A binder for this site on the DUF721 domain-containing protein from Capnocytophaga had to cover a largely helical surface of mixed chemistry. Methionines, leucines and an isoleucine offered greasy patches, but they lay among charged side chains and backbone groups that are costly to bury without a polar partner.

The target sequence: MSSYNLRYNSETPLKDVILAIFKRYNLNYGIDKVRVKEAWVEVMGKTIVRYTVNVRLQGSRLYVTLNNASLREDLNYGKSKLVNMLNEHLQKEVVKDIIFL

The starting binder, a nanobody: QVQLQESGGGLVQAGDSLRLSCAASGRTSSIKVVGWFRQAPGKEREFVAASMLFTLYADSVKGRFTISRNNAKNTVYLQMNSLKPEDTAVYYCVALSRDYLNIDYLEEVADYWGQGTQVTVSS

This is the structural model for those sequences.
């Protein structure tokens, strides 16, 4: 990830500095959205992924839709371990909670 | 360091039941995942069952095989019911010393393997 070298003097309007910060935040969050979906696939494997309808990151909450009620209950029981496994794979604290739908 | 020893294999008739045991010795408190693989003659080794956060079964054995565990005896079991000739294989017990859910790579990441026990199902 490239770093920003912004000039914070009279030559750089405050508006431009604020916009650059928002752009960097959105890029990092967009990367996390892609990476967490990939982490789900790698951590869970094909057997669980075939029951996964959707994976969506909103803030620090991961929403996972499963089309198998028994699997949903099993995964929900161990969701604190799943959070740890996902973040360990990501090497970053991206997910704080998982909501199974 | 963990050693795994399978037992309970043998020759049975189609429709019979058989219970495999896998005794673990050594530093068994570190074991987080246990499972079973099998290899039929001339075929690649395949996943059968695993006990991790929850149990997973290969589609070909689901409803017929049950994995279970006796922690006091450090022993893992595979109860095999309604056996078919296609279940004929050497059955291997495996163990892994960390939490893990992706069975696609369990064979590659497993820390410990038993030596195998032969199960033969005649028609």
């Amino acid at each position: 990830m490239s770093s920003y070298n912004l000039r914070y003097n009279s030559e750089t309007p405050l508006k431009d500095v604020i916009l650059a910060i928002f752009k960097r935040y959105n890029l990092n969050y967009g990367i996390d959205k892609v990476r967490v979906k990939e982490a789900w696939v790698e951590v869970m494997g094909k057997t669980i992924v075939r029951y996964t309808v959707n994976v969506r990151l909103q803030g620090s909450r991961l929403y996972v839709t499963l089309n198998n009620a028994s699997l949903r209950e099993d995964l929900n029981y161990g969701k604190s371990k799943l959070v740890n496994m996902l973040n360990e794979h990501l090497q970053k604290e991206v997910v704080k909670d998982i909501i199974f739908l | 360091q963990v050693q795994l020893q399978e037992s309970g294999g043998g020759l049975v008739q189609a429709g019979d039941s058989l219970r495999l045991s896998c005794a673990a010795s050594g530093r068994t408190s570190s074991i987080k995942v246990v499972g079973w693989f099998r290899q039929a003659p001339g075929k690649e080794r395949e996943f059968v069952a695993a006990s991790m956060l929850f149990t997973l079964y290969a589609d070909s054995v689901k409803g017929r095989f049950t994995i279970s565990r006796n922690n006091a005896k450090n022993t893992v079991y595979l109860q095999m019911n309604s056996l078919k000739p296609e279940d004929t294989a050497v059955y291997y017990c495996v163990a892994l010393s960390r939490d893990y859910l992706n069975i696609d790579y369990l064979e590659e990441v497993a820390d410990y393997w038993g030596q195998g026990t032969q199960v033969t199902v005649s028609s």

Numbering runs sequentially along each chain, not by an antibody scheme. The structures and binding effects described here are a model's predictions, plausible estimates that were never measured.

In the starting model, the binder's CDR2 loop laid L53 and F54 against the target and paired D59 with target R50. Its CDR3 loop contributed L101 and the polar D99, N102 and D104. Each variant was built on the baseline, the best design so far, and compared with it.

The first variant changed N to T at position 102, in CDR3, and predicted affinity fell sharply. N102 had hydrogen-bonded to the backbone of target E42 and V43 while resting against M44 and G45. Threonine is shorter and branches close to the main chain, so it may have fitted this spot poorly, though the variant could not be placed reliably enough to tell.

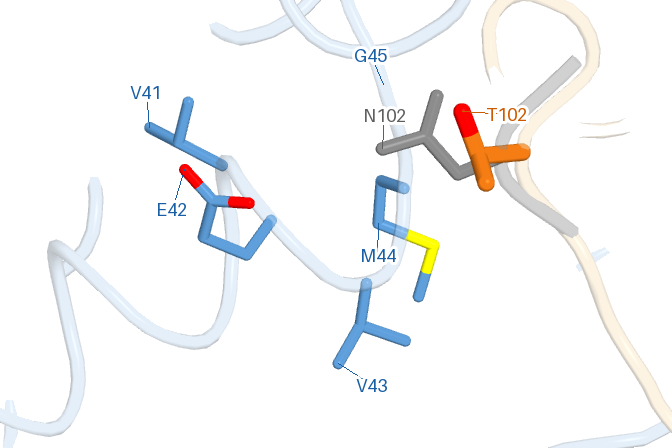
N to T at position 102, laid onto the earlier design's pose near target E42 to G45, with the old side chain gray, the new one orange and target residues blue. These views use one predicted model apiece and draw its polar contacts as dashes; the text counts only contacts that most of the models share.

Changing D to N at position 104, also in CDR3, was expected to hurt badly. D104 had leaned on target K46 and hydrogen-bonded to its backbone, whereas the variant had no dependable pose. Asparagine keeps the shape of aspartate without its charge, which suggested that the carboxylate itself mattered.

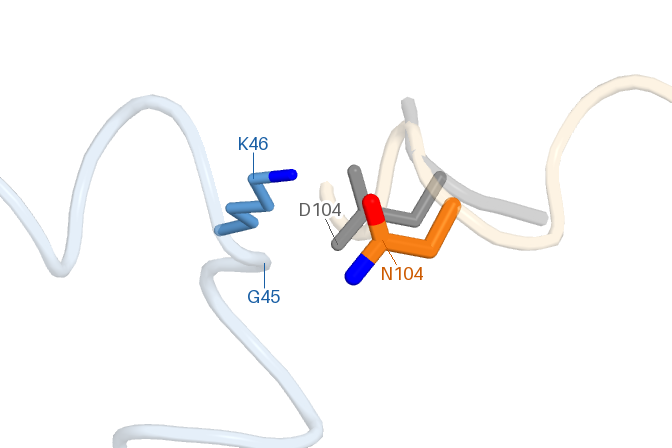
D to N at position 104, beside target G45 and K46.

Two CDR3 edits, D to E at position 99 and Y to D at position 100, together gave a predicted loss. D99 had formed a salt bridge with target K81, and Y100 had grazed M85. The edits lengthened one acid and traded an aromatic ring for another acid, but the resulting pose was uncertain and neither could be blamed individually.

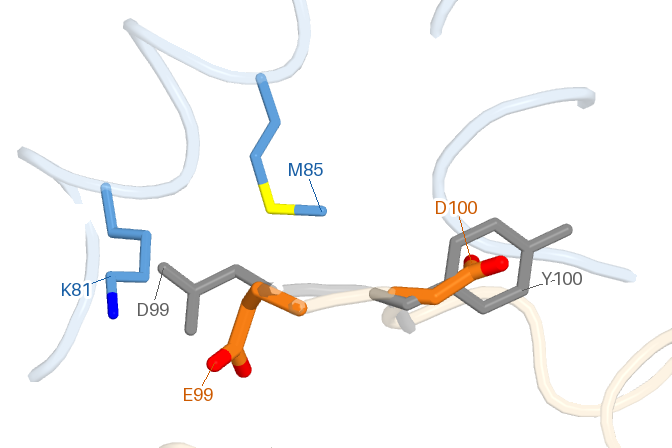
D to E at position 99 and Y to D at position 100, near target K81 and M85.

With F to A at position 54, in CDR2, predicted affinity rose. The phenylalanine had pressed against target I48, L71, D74 and L75, while alanine only brushed L71, D74 and L75. Nearby, binder L56 took up I48, and L53 moved from target G78 to K81, which binder K32 also approached despite their like charges. Removing the ring may have let the loop settle more comfortably. This variant became the baseline.

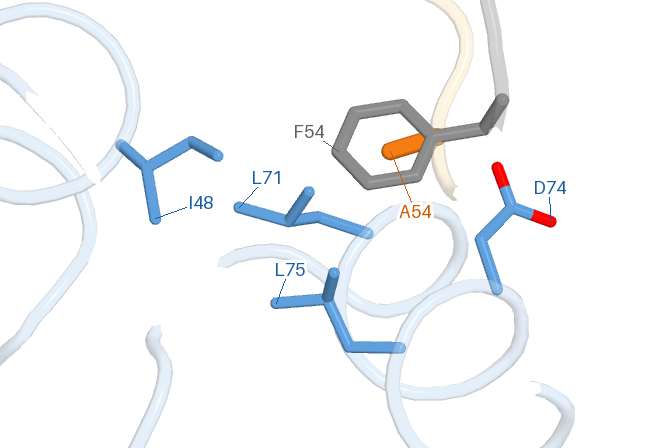
F to A at position 54, facing target I48, L71, D74 and L75.

A large predicted loss followed from D to T at position 104. The aspartate's hold on the backbone of target K46 gave way to an unresolved pose. Threonine can form hydrogen bonds, but a neutral hydroxyl was apparently a poor substitute for a carboxylate.

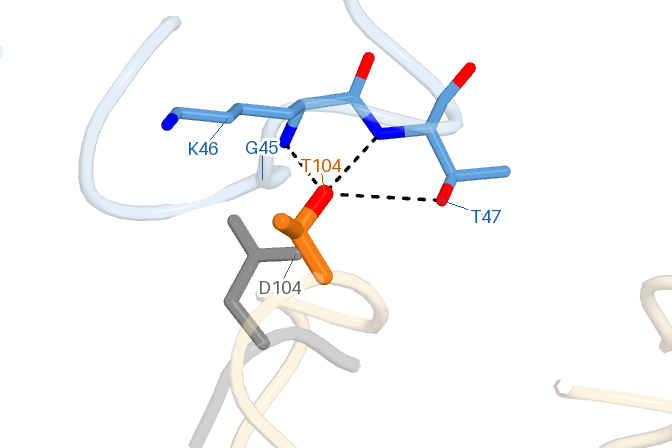
D to T at position 104, near target G45, K46 and T47.

Replacing D with G at position 104 was predicted to diminish binding severely. Glycine made no lasting contact where aspartate had held target K46, and binder N102 lost both its backbone bond to target V43 and its packing on M44. The aspartate therefore seemed to steady the neighboring stretch of CDR3 too.

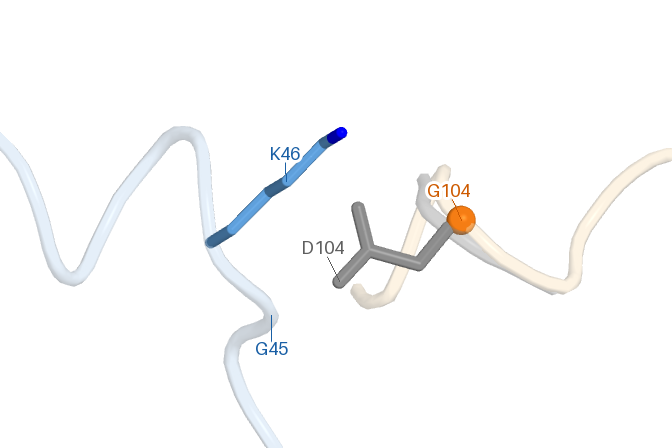
D to G at position 104, next to target G45 and K46.

For L to Y at position 56, in CDR2, predicted affinity dropped steeply. Leucine had rested on target I48. Tyrosine reached both I48 and T47, but binder L101 lost its own contact with I48. The larger ring may have crowded a patch that the two loops shared.

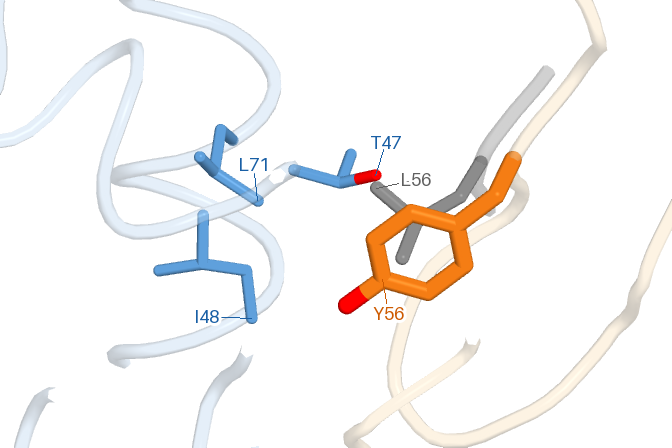
L to Y at position 56, with target T47, I48 and L71.

The next variant combined I to V at position 103 with Y to K at position 105, both in CDR3, and was expected to help. Valine skimmed target T47 just as isoleucine had. Lysine formed a salt bridge with target E42, where tyrosine had made no stable contact. That charge pair was a plausible explanation, but neither edit was tested alone, and both passed into the new baseline.

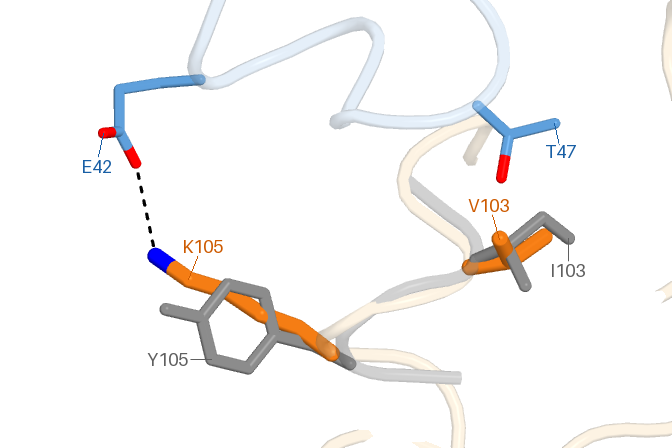
I to V at position 103 and Y to K at position 105, near target T47 and E42.

Going from A to L at position 54 lowered predicted affinity. Leucine added a faint touch on target I48 to alanine's light contacts with L71, D74 and L75. Meanwhile, binder L53 shifted from target K81 back to G78, and framework residue K62 lost a hydrogen bond to target Y51. As with phenylalanine, bulk here appeared to alter how CDR2 sat.

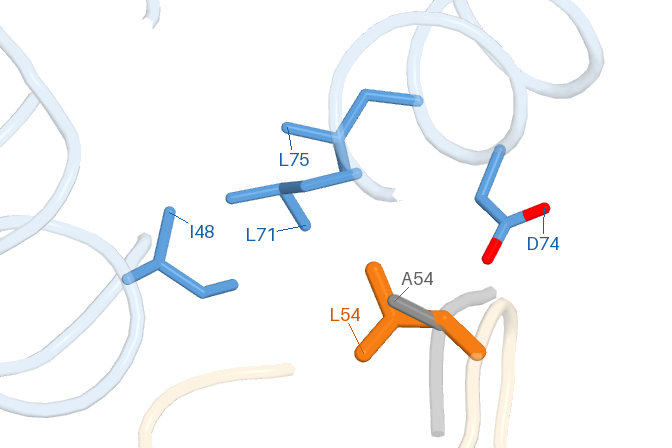
A to L at position 54, among target I48, L71, D74 and L75.

Pairing L to F at position 101 with N to H at position 102 brought a heavy predicted loss. Leucine had packed against target M44, I48, L75 and M85; phenylalanine kept the methionines but exchanged the others for L82. Histidine stayed against target M44 and G45 without asparagine's bonds to E42 and V43. Either ring, or both, could have been too bulky.

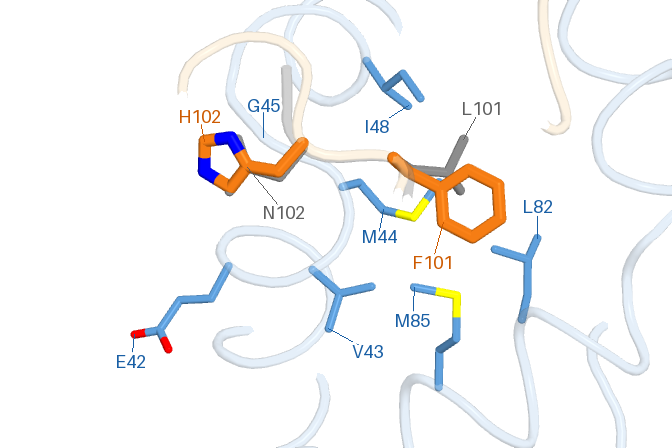
L to F at position 101 and N to H at position 102, with target E42 to G45, I48, L82 and M85.

The edit L to H at position 53, in CDR2, was expected to weaken binding greatly. Leucine had covered target K81 and L82, but histidine retained only K81. A polar ring probably suited the hydrophobic L82 poorly, and a new contact between that residue and binder L101 did not make up the difference.

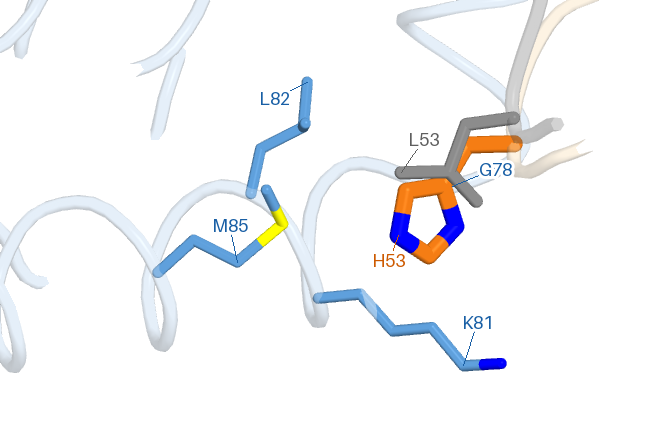
L to H at position 53, facing target G78, K81, L82 and M85.

When T to D at position 55, in CDR2, accompanied D to G at position 99, predicted affinity plunged. Threonine had lain at the edge of target D74, so an acid there risked repulsion, while glycine removed the partner for target K81. Without a trustworthy pose, the two possibilities could not be separated.

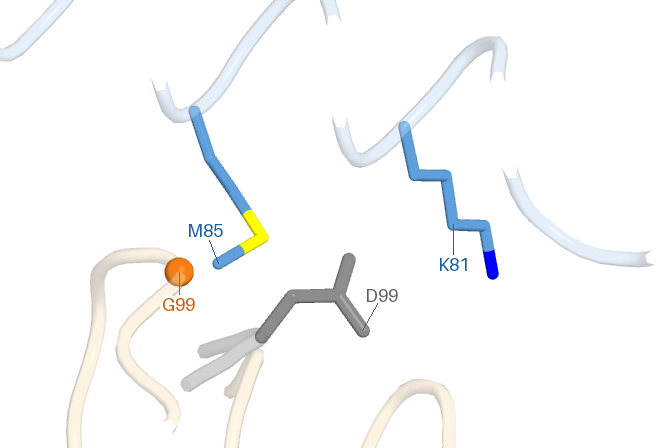
D to G at position 99, near target K81 and M85.

Making D to G at position 59 and L to G at position 101 left predicted affinity about the same. The salt bridge to target R50 vanished, and leucine's packing dwindled to glancing contacts with target V43, M44, I48 and M85. In possible compensation, binder L53 reached target M85, while A54 and T55 engaged target D74. Neither side chain seemed indispensable in this combination, but the baseline was kept.

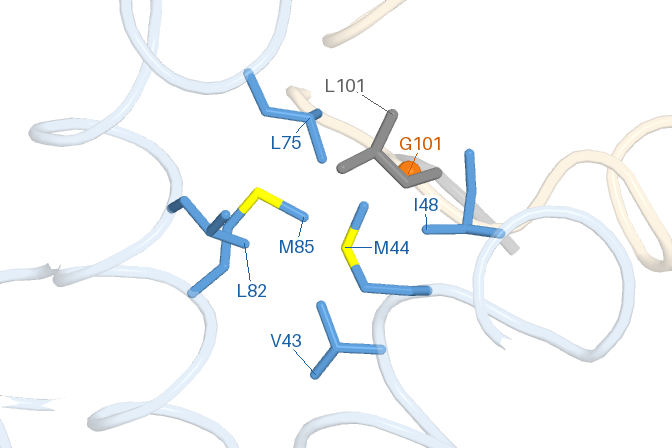
L to G at position 101, amid target M44, I48, L75 and M85.

Swapping K for R at position 105 made little predicted difference, and lysine stayed. Arginine preserved the positive charge but not the salt bridge to target E42. That particular bridge was thus probably worth little, which weakened it as an explanation for the earlier predicted gain.

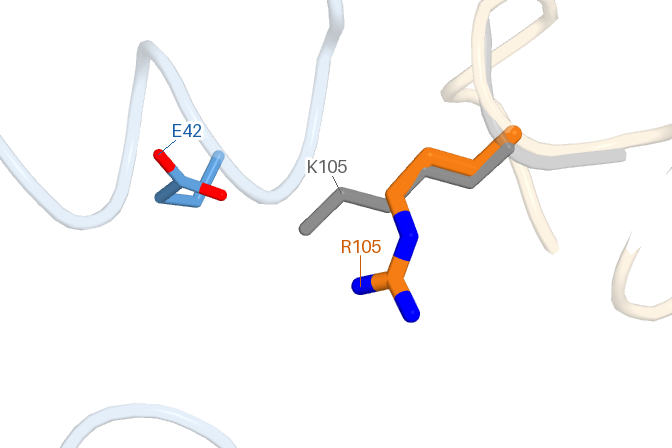
K to R at position 105, beside target E42.

A variant with D to E at position 99 and N to D at position 102 was roughly neutral for predicted binding and was not adopted. Glutamate kept the salt bridge to target K81 and packed against M85. Aspartate at 102 kept only target G45, losing the bonds to E42 and V43. Those bonds were evidently dispensable here, so the earlier trouble with threonine, and perhaps histidine, may have owed more to shape.

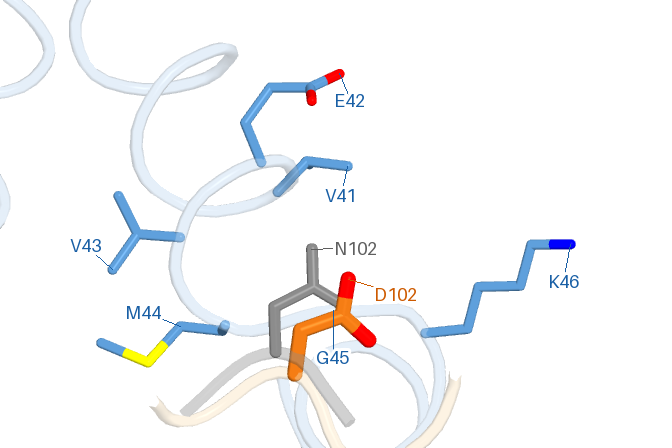
D to E at position 99 is not the focus of this view, which shows N to D at position 102 beside target V41 to K46.

On its own, D to G at position 99 caused a steep fall in predicted affinity. Glycine lost the packing and salt bridge with target K81 and merely grazed M85. Given that glutamate had been tolerated alongside the edit at 102, a negative charge within reach of K81 looked like the key feature.

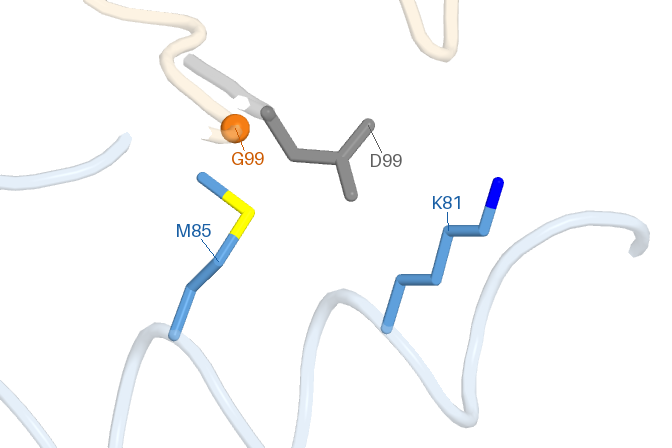
D to G at position 99, facing target K81 and M85.

Changing L to M at position 101 was predicted to boost binding, and this variant became the baseline. Methionine kept leucine's contacts with target M44 and M85 while giving up I48 and L75. Its flexible, unbranched chain may have fitted the target's methionines with less strain, although the contacts alone did not explain the gain.

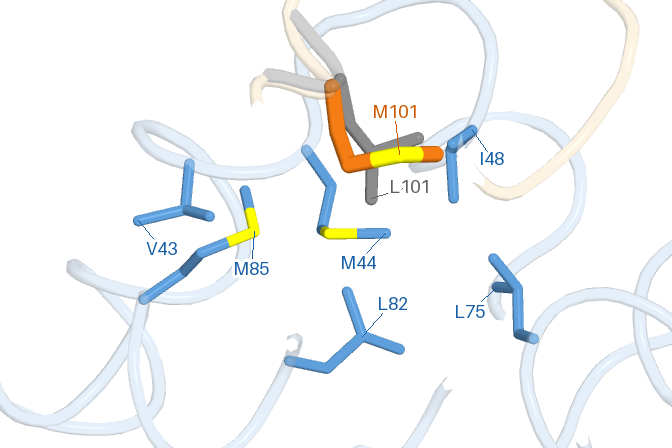
L to M at position 101, among target M44, I48, L75 and M85.

Together, D to Y at position 99 and M to W at position 101 were expected to hurt considerably. Tyrosine lay against target Y77 instead of pairing with K81, and tryptophan kept target M44 but traded M85 for L75 and L82. The whole binder shifted, carrying its L53 from target K81 and L82 to S70 and E73. Lost charge and added bulk could both have contributed.

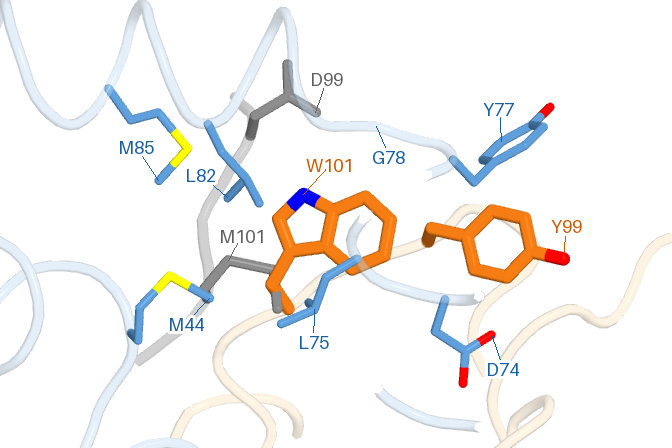
D to Y at position 99 and M to W at position 101, with target M44, L75, Y77, L82 and M85.

On this baseline, L to Y at position 56 gave a predicted loss, milder than before. Tyrosine again added target T47 to leucine's contact with I48, while binder K62 lost its hydrogen bond to target Y51. In both backgrounds, the ring seemed to disturb more than its extra contact repaid.

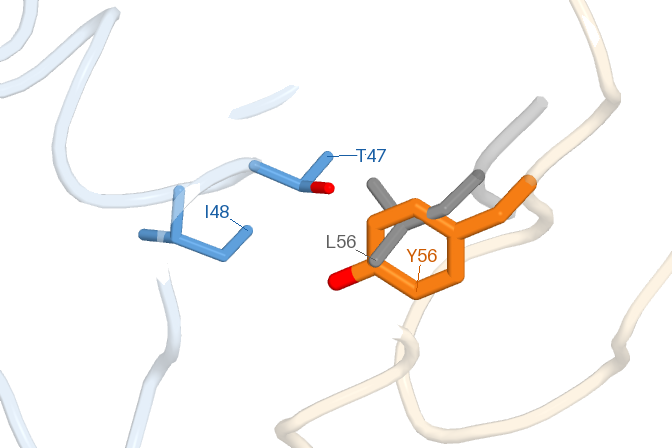
L to Y at position 56, against target T47 and I48.

The best design overall carried F to A at position 54, L to M at position 101, I to V at position 103 and Y to K at position 105. Its predicted affinity was far above that of the start, and its interface was modelled with confidence.

The final sequence: QVQLQESGGGLVQAGDSLRLSCAASGRTSSIKVVGWFRQAPGKEREFVAASMLATLYADSVKGRFTISRNNAKNTVYLQMNSLKPEDTAVYYCVALSRDYMNVDKLEEVADYWGQGTQVTVSS

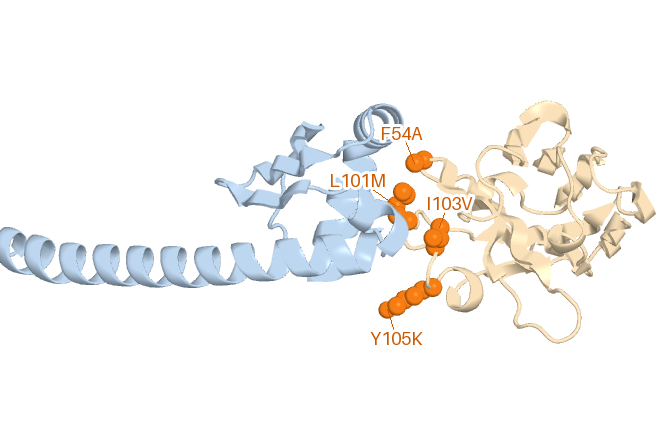
The whole final complex, with the target pale blue, the binder pale orange and the side chains that differ from the start as orange spheres.

For this target, the predictions favor two acidic anchors in CDR3: aspartate at binder position 104 against the backbone of target K46, and an acid at 99 paired with target K81. They favor asparagine at 102 beside target E42 to G45, though aspartate passed in one combination. The hydrophobic patches appear best served by leucine at binder 53 on target K81 and L82, leucine at 56 on I48, and methionine at 101 on M44 and M85, with a small residue at 54. Valine at 103 and lysine at 105 were favored as a pair, although the salt bridges from binder 105 to target E42 and from binder 59 to target R50 looked less important.

The predictions argue against neutralizing either anchor, against threonine at 102 or histidine at 53, and against bulk at 54 or 56. Variants with rings at 101 or 102 also fared badly, though always with a second edit present. Across these models, well-placed charges and modest side chains were favored over simply touching more of the target.